The starting design is a 63-residue helical minibinder modelled against a bacterial thioredoxin. All structures and outcomes here are computational predictions, untested by experiment.

Target sequence: MVITCPSCQAKNAVEAGKLDKEPVCGKCQAKLPMPDAPVELGDSDFDKIVKESKLPVLVDFWAPWCGPCRMMSPILENMAKKYAGKLLVAKLNTDDNPQTPASFGIRGIPTMILFRGGQEASRQVGAVPEAMLEKMVGVA

Starting design: QPYEPSDEEFRRFAREFYRRQGYEPDEETIEAMREYRAKYSDISFEEFIELMDRKYERFRRRQ

Structure prediction before any mutation:
Amino acid sequence: MVITCPSCQAKNAVEAGKLDKEPVCGKCQAKLPMPDAPVELGDSDFDKIVKESKLPVLVDFWAPWCGPCRMMSPILENMAKKYAGKLLVAKLNTDDNPQTPASFGIRGIPTMILFRGGQEASRQVGAVPEAMLEKMVGVA
Amino acid sequence: QPYEPSDEEFRRFAREFYRRQGYEPDEETIEAMREYRAKYSDISFEEFIELMDRKYERFRRRQ
Repeated sequence: MVITCPSCQAKNAVEAGKLDKEPVCGKCQAKLPMPDAPVELGDSDFDKIVKESKLPVLVDFWAPWCGPCRMMSPILENMAKKYAGKLLVAKLNTDDNPQTPASFGIRGIPTMILFRGGQEASRQVGAVPEAMLEKMVGVA
Repeated sequence: QPYEPSDEEFRRFAREFYRRQGYEPDEETIEAMREYRAKYSDISFEEFIELMDRKYERFRRRQ
């Protein structure tokens, strides 16, 4: 995943499994923050990030043409910020990345899936209030 | 070469498209659709509308 250094604005590639190792910026050596916005996933990095993460990973499967998916965007932004360091929030564009949704049998969007230890723990199909997602994920 | 819409024509298309889904798009959503259109720069705007209509029809059937 990519983390922008707050001190020098350099973009840093950081492995999801190393977020707990206090990664530093490759340019200026400042400590990098935990992600506080949804991270973008694709078919090429989905398995790696989800399997390596020490945090639970909430993945939103969406597409730009999907109106109800647009309703979820601010909710996911807020959760990513609110639970930074406790939950990794991610998004996967299903039009650009068709293989991963197919492997999870996703037939409708939005679909949010919670992963713990690389395994699907629960899923929510359809747009829902933030409180329902918070309950599903077990953050509070 | 493919016809490209004016900004107003594009915005009208985007608003109508999301309104059919019961969603009133904000500026961010219209901009996201414009970015999405750019990924399909190889096809005309008319072909893009047809693509969006096919996605909507598939979406509607699954509701």

The binder gathers around the target's Trp65, touching it with Phe17 and Tyr18 from helix 1, Met33 and Tyr36 from helix 2, and Lys55 and Phe59 from helix 3. Its Gln21 hydrogen-bonds to the backbone of Trp65 and Gly67, while its Tyr23 lies across Gly67, Arg70 and Met71. Throughout, residues numbered up to 63 are the binder's and higher numbers are the target's. Each step modifies the best design so far, called the reference.

## Step 1: Thr29Ser/Arg58Glu

Thr29, in helix 2, rests against Arg70; Arg58, in helix 3, has no lasting contact. Against the starting design, the predicted advantage goes to the variant, which becomes the reference.

Ser29 hydrogen-bonds to Arg70, while Glu58 stays clear of the target. Elsewhere, Gln21 gains contact with Cys66, Met52 with Trp65, and Arg62 with Gly108. The smaller serine may allow a closer fit, though neither swap is tried alone.

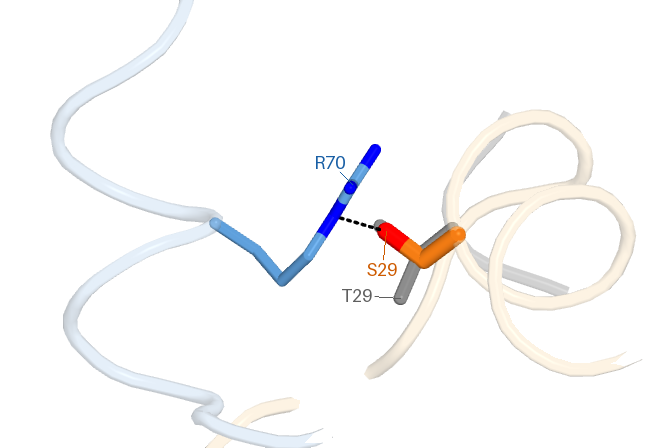
Thr29Ser beside Arg70, with the old side chain gray, the new one orange and target residues blue. Each close-up shows one of several predicted models, with close polar atoms joined by dashes; a bond that most other predictions lack is treated as absent in the text.

## Step 2: Tyr18Thr/Met33His/Arg62Gln

Tyr18 hydrogen-bonds to the Pro64 backbone and touches Trp65, Gly67 and Arg70. Met33 meets Trp65, and Arg62, in the tail, bonds to the Arg107 backbone. The expected effect on affinity is strongly detrimental.

No reliable bound arrangement emerges. Shorter or more polar side chains at 18 and 33 may leave Trp65 poorly covered.

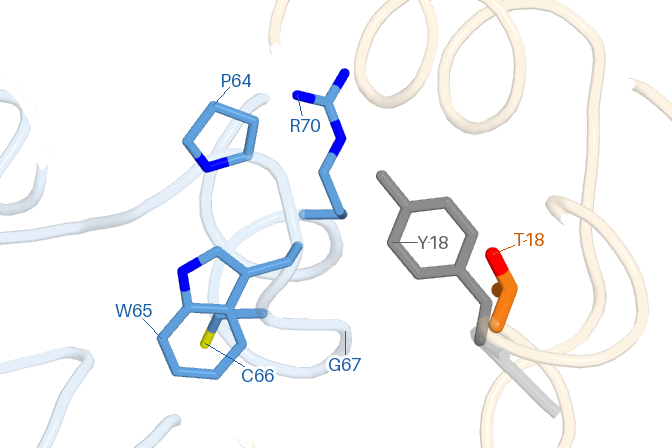
Tyr18Thr, overlaid on the reference pose, near Pro64, Trp65, Gly67 and Arg70.

## Step 3: Glu28Phe/Met52Gln

Glu28, in helix 2, grazes Arg70, and Met52, in helix 3, leans on Trp65. The pair is predicted to be highly unfavorable for binding.

The variant cannot be placed with confidence. Possibly an amide suits the indole less well than methionine does, or a negative charge is missed near Arg70.

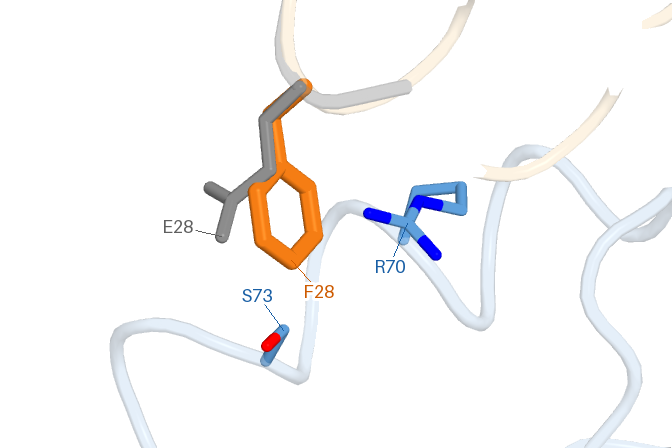
Glu28Phe, overlaid on the reference pose, near Arg70 and Ser73.

## Step 4: Ser29Leu/Lys39Gly

Ser29 hydrogen-bonds to Arg70, and Lys39, also in helix 2, forms a salt bridge with Asp96. Computed binding places the variant far below the reference.

Its position on the target is uncertain. Neither replacement can make the original polar interaction, and glycine may also loosen the helix.

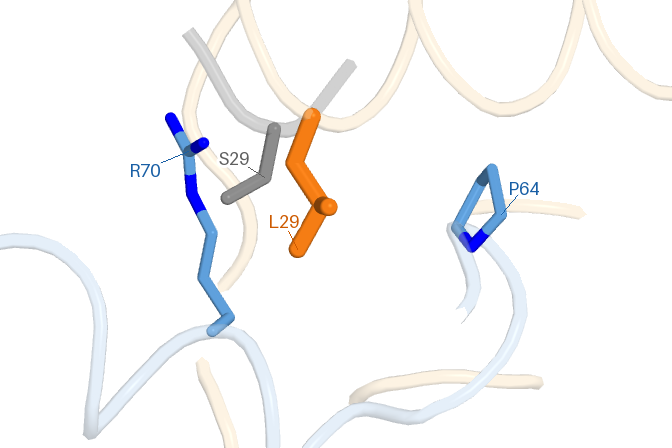
Ser29Leu with Pro64 and Arg70.

## Step 5: Lys55Phe/Phe59Leu

Both residues lie against Trp65; Lys55 also pairs with Asp95, and Phe59 touches Pro68. Under these swaps, predicted affinity falls sharply.

The model finds no convincing complex. Phenylalanine cannot balance the charge of Asp95, and leucine offers less flat surface than a ring, so either could contribute.

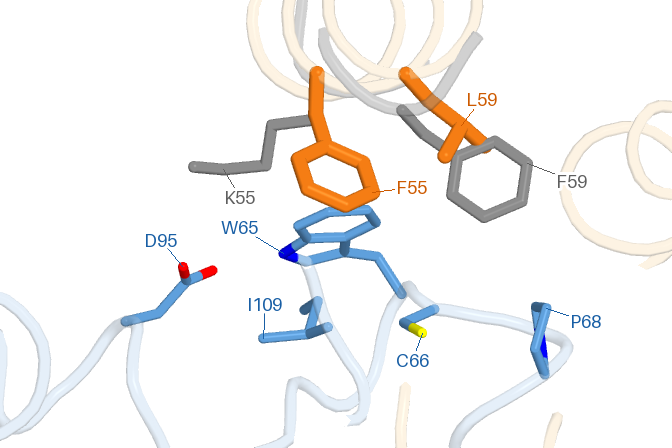
Lys55Phe/Phe59Leu, overlaid on the reference pose, near Trp65, Pro68 and Asp95.

## Step 6: Phe17Glu/Tyr36His/Lys55Arg

All three residues touch Trp65. Tyr36 also meets Pro64 and hydrogen-bonds to Asp95, the partner of Lys55. With these swaps installed, the design is expected to be an inferior binder.

Arg55 preserves the lysine's contacts. His36 retains its packing but lacks the hydrogen bond, and Glu17 loses hold of Trp65. Those two losses are the likelier causes.

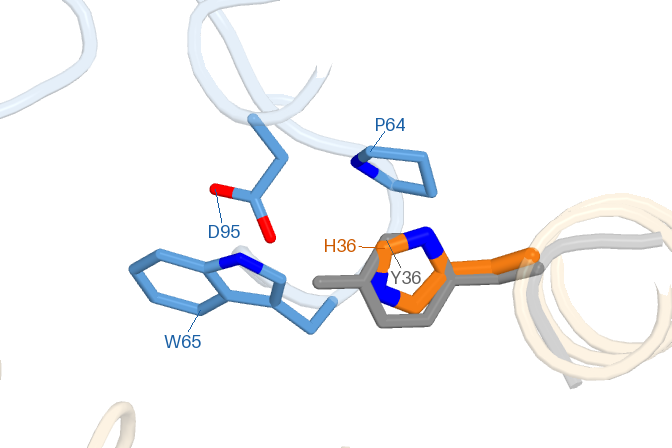
Tyr36His with Pro64, Trp65 and Asp95.

## Step 7: Gln21His/Arg62Val

Gln21 bonds to the backbone of Trp65 and Gly67 and touches Cys66. Arg62 bonds to the Arg107 backbone and rests on Gly108. In predicted binding, the reference holds a large advantage.

No dependable pose results. A rigid imidazole may be unable to reproduce the glutamine's backbone bonds, and valine's side chain can make none.

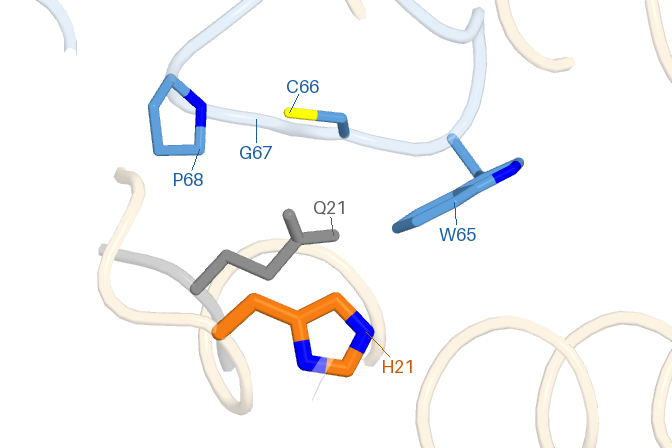
Gln21His with Trp65, Cys66, Gly67 and Pro68.

## Step 8: Phe17Leu/Lys39Gln/Arg62Ile

Phe17 covers Trp65, Lys39 pairs with Asp96, and Arg62 lies along Arg107 and Gly108. The modelled effect on affinity is detrimental.

Leu17 only brushes Trp65, Gln39 scarcely reaches Asp96, and Ile62 keeps just its packing on Arg107. The cost may be spread over all three sites.

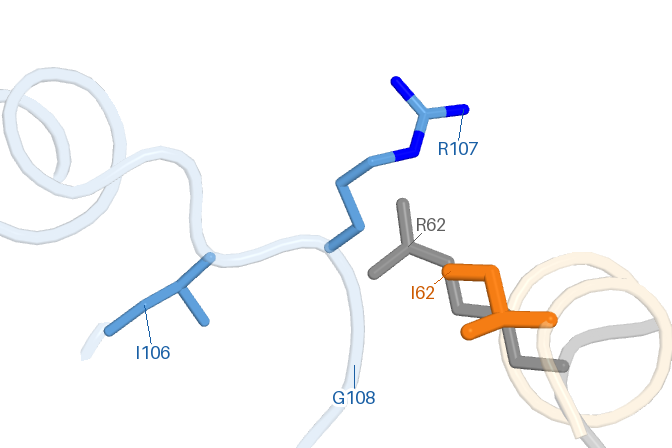
Arg62Ile with Ile106, Arg107 and Gly108.

## Step 9: Tyr23Lys/Met52Leu

Tyr23, in the loop after helix 1, spans Gly67, Arg70 and Met71, while Met52 touches Trp65. This combination is computed to be very unfavorable for binding.

The binding mode is unresolved. Lysine removes a broad ring and brings positive charge near Arg70, a plausible penalty, although branched Leu52 may also fit poorly.

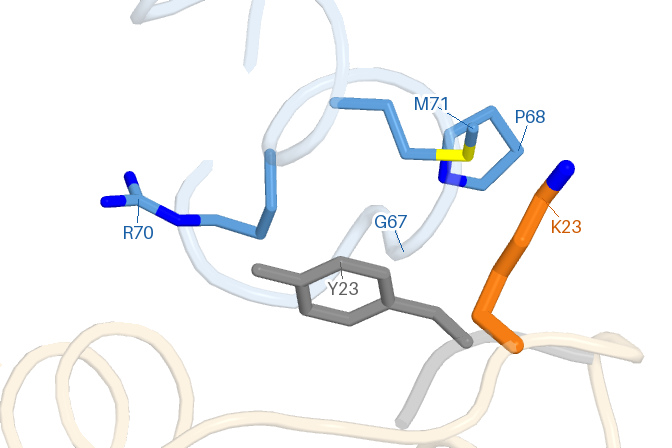
Tyr23Lys with Gly67, Pro68, Arg70 and Met71.

## Step 10: Tyr36Lys/Arg62Met

Tyr36 touches Pro64 and Trp65 and hydrogen-bonds to Asp95; Arg62 bonds to the Arg107 backbone. Predicted binding puts the variant about level with the reference, which is retained.

Lys36 still touches Trp65 and forms a salt bridge with Asp95, perhaps replacing the hydrogen bond in a way His36 does not. Met62 keeps the packing on Arg107 and Gly108, and Tyr18 slips off Gly67. The backbone bond from position 62 appears dispensable here.

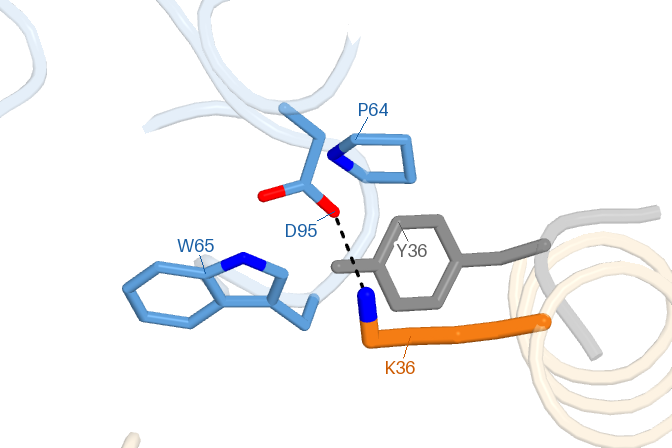
Tyr36Lys with Pro64, Trp65 and Asp95.

## Step 11: Tyr18Trp/Tyr23Arg/Met52Phe

The two tyrosines share Gly67 and Arg70, and Tyr18 and Met52 both touch Trp65. Under these swaps, expected affinity drops steeply.

The model settles on no trustworthy placement. Larger rings may crowd Trp65, and position 23 again brings a positive charge toward Arg70.

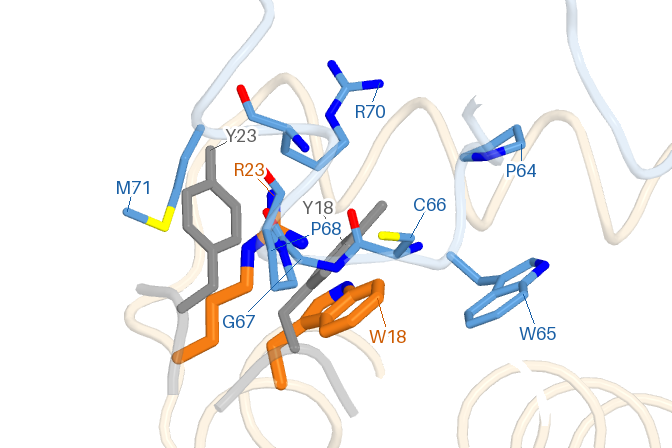
Tyr18Trp/Tyr23Arg, overlaid on the reference pose, near Trp65, Gly67, Arg70 and Met71.

## Step 12: Phe59Tyr/Arg60Phe

Phe59 rests on Trp65 and Pro68, while Arg60, just past helix 3, makes no persistent contact. With both swaps installed, the design is predicted to be a far superior binder, and it becomes the reference.

Tyr59 touches Trp65 and the loop from Ile106 to Ile109. Phe60 meets Trp65, Cys66, Pro68 and Ile109. Gln21 adds packing on Trp65 and Pro68, and Tyr23 on Pro68, while Tyr18 keeps only Gly67. Covering more nonpolar surface with two adjacent rings probably outweighs what Tyr18 gives up.

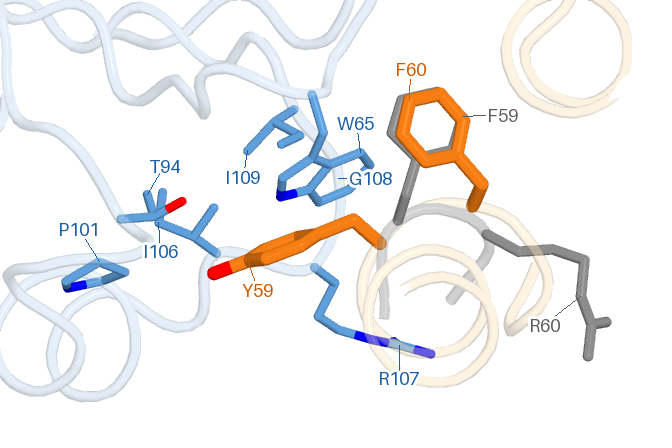
Phe59Tyr/Arg60Phe, with the old binder overlaid on the new pose, near Trp65 and Ile106 to Ile109.

## Step 13: Tyr18Phe/Glu28Arg/Tyr59Met

Tyr18 touches Gly67, Glu28 skims Arg70, and Tyr59 spans Trp65 and Ile106 to Ile109. The predicted advantage lies heavily with the reference.

Met59 touches Trp65, Cys66 and Ile109 but leaves residues 106 to 108. Gln21 and Phe60 lose their packing on Trp65, and Tyr23 on Pro68. Phe18 adds Trp65 and Arg70, and the polar bonds of Ser29 and Lys39 return, evidently without compensating. The missing ring at 59 may be responsible, although Arg28 also puts like charge near Arg70.

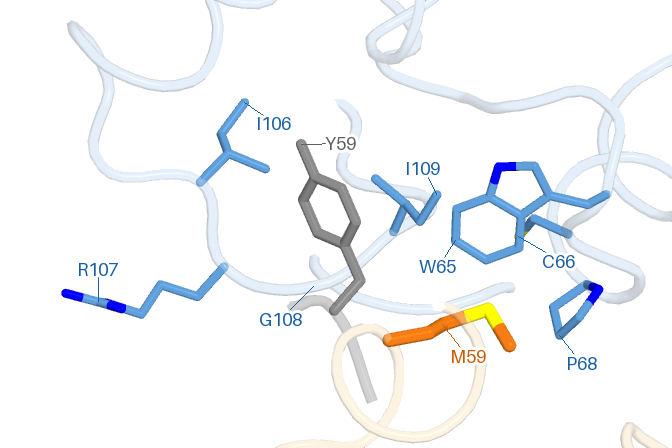
Tyr59Met with Trp65, Cys66 and Ile106 to Ile109.

## Step 14: Tyr18Trp/Tyr23Leu

Both tyrosines touch Gly67, and Tyr23 extends to Pro68 and Met71. The computed effect on affinity is severely detrimental.

Trp18 adds Trp65 and Arg70, but Leu23 misses Pro68. Packing is also lost between Gln21 and Trp65, Ser29 and Arg70, and Tyr59 and Ile106. As in step 13, extra contacts at 18 accompany losses elsewhere, suggesting a less favorable seating of the whole binder.

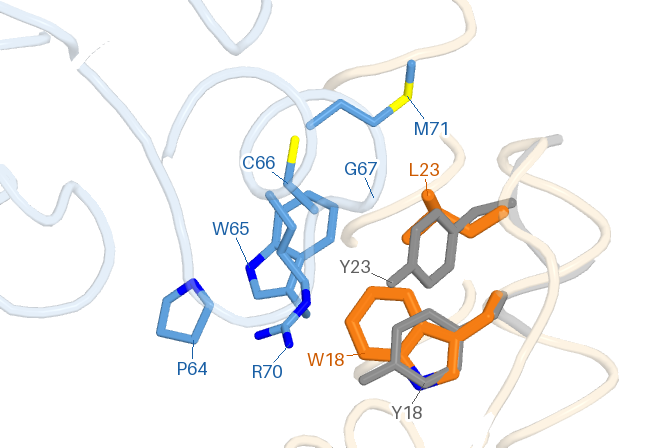
Tyr18Trp/Tyr23Leu, with the old binder overlaid on the new pose, near Trp65, Gly67, Arg70 and Met71.

## Step 15: Tyr23Leu/Ser29Trp/Phe60Ile

Tyr23 covers Gly67, Pro68 and Met71; Ser29 sits against Arg70; Phe60 meets Trp65, Cys66, Pro68 and Ile109. The trio is predicted to be deeply unfavorable for binding.

No credible complex is obtained. Two interface rings are removed, and tryptophan may be too bulky beside Arg70.

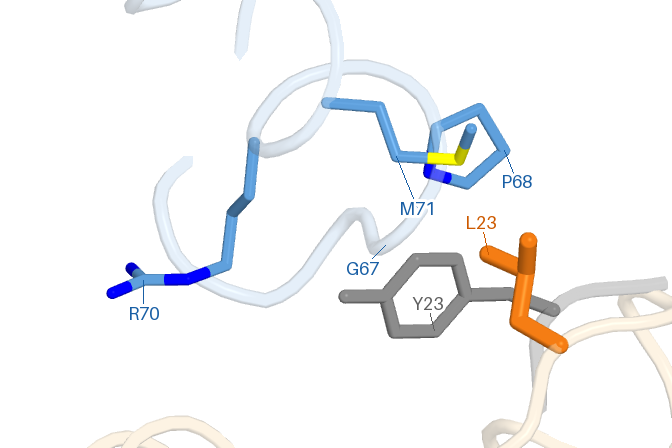
Tyr23Leu with Gly67, Pro68, Arg70 and Met71.

## Step 16: Phe45Trp/Tyr59Phe/Arg61Pro

Phe45, in helix 3, and Arg61, in the tail, have no regular target contact. Tyr59 lies between Trp65 and Ile106 to Ile109. Computed binding places the variant above the reference, so it is kept.

Phe59 gains Thr94 and releases Arg107, Pro61 grazes Arg107, and Phe60 leaves Pro68. Trp45 stays off the target. The hydroxyl at 59 seems unnecessary, and proline may stiffen the tail, but the contacts do not clearly explain the gain.

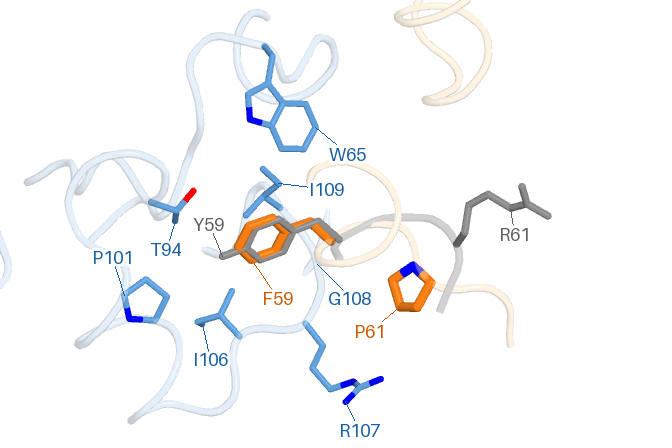
Tyr59Phe/Arg61Pro with Trp65, Thr94 and Ile106 to Ile109.

## The resulting design

The best design is that of step 16: QPYEPSDEEFRRFAREFYRRQGYEPDEESIEAMREYRAKYSDISWEEFIELMDRKYEEFFPRQ

It carries Thr29Ser/Phe45Trp/Arg58Glu/Arg60Phe/Arg61Pro, with position 59 back at phenylalanine. Its interface is modelled with confidence, and it is predicted to bind far better than the starting design.

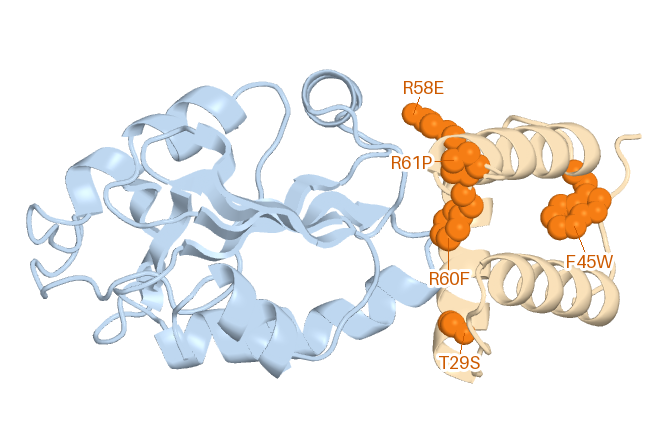
The final complex, with the target pale blue, the binder pale orange and side chains that differ from the start as orange spheres.

Because every step combines swaps, the preferences of single positions remain inferences. The predictions favor enclosing the target's Trp65 with aromatic rings at binder positions 17, 59 and 60, supported by methionines at 33 and 52. The ring at 59 also reaches the Ile106 to Ile109 loop. Gln21 supplies backbone hydrogen bonds, Tyr18 touches Gly67, and Tyr23 covers Gly67, Pro68 and Met71. The target's Asp95 suits a positive side chain at 55 and a long hydrogen-bond donor at 36, either tyrosine or lysine.

The same predictions favor a small residue at 29, next to Arg70. They argue against positive charge at 23 or 28, tryptophan at 18, and replacing the interface rings at 17, 23, 59 or 60 with aliphatic side chains.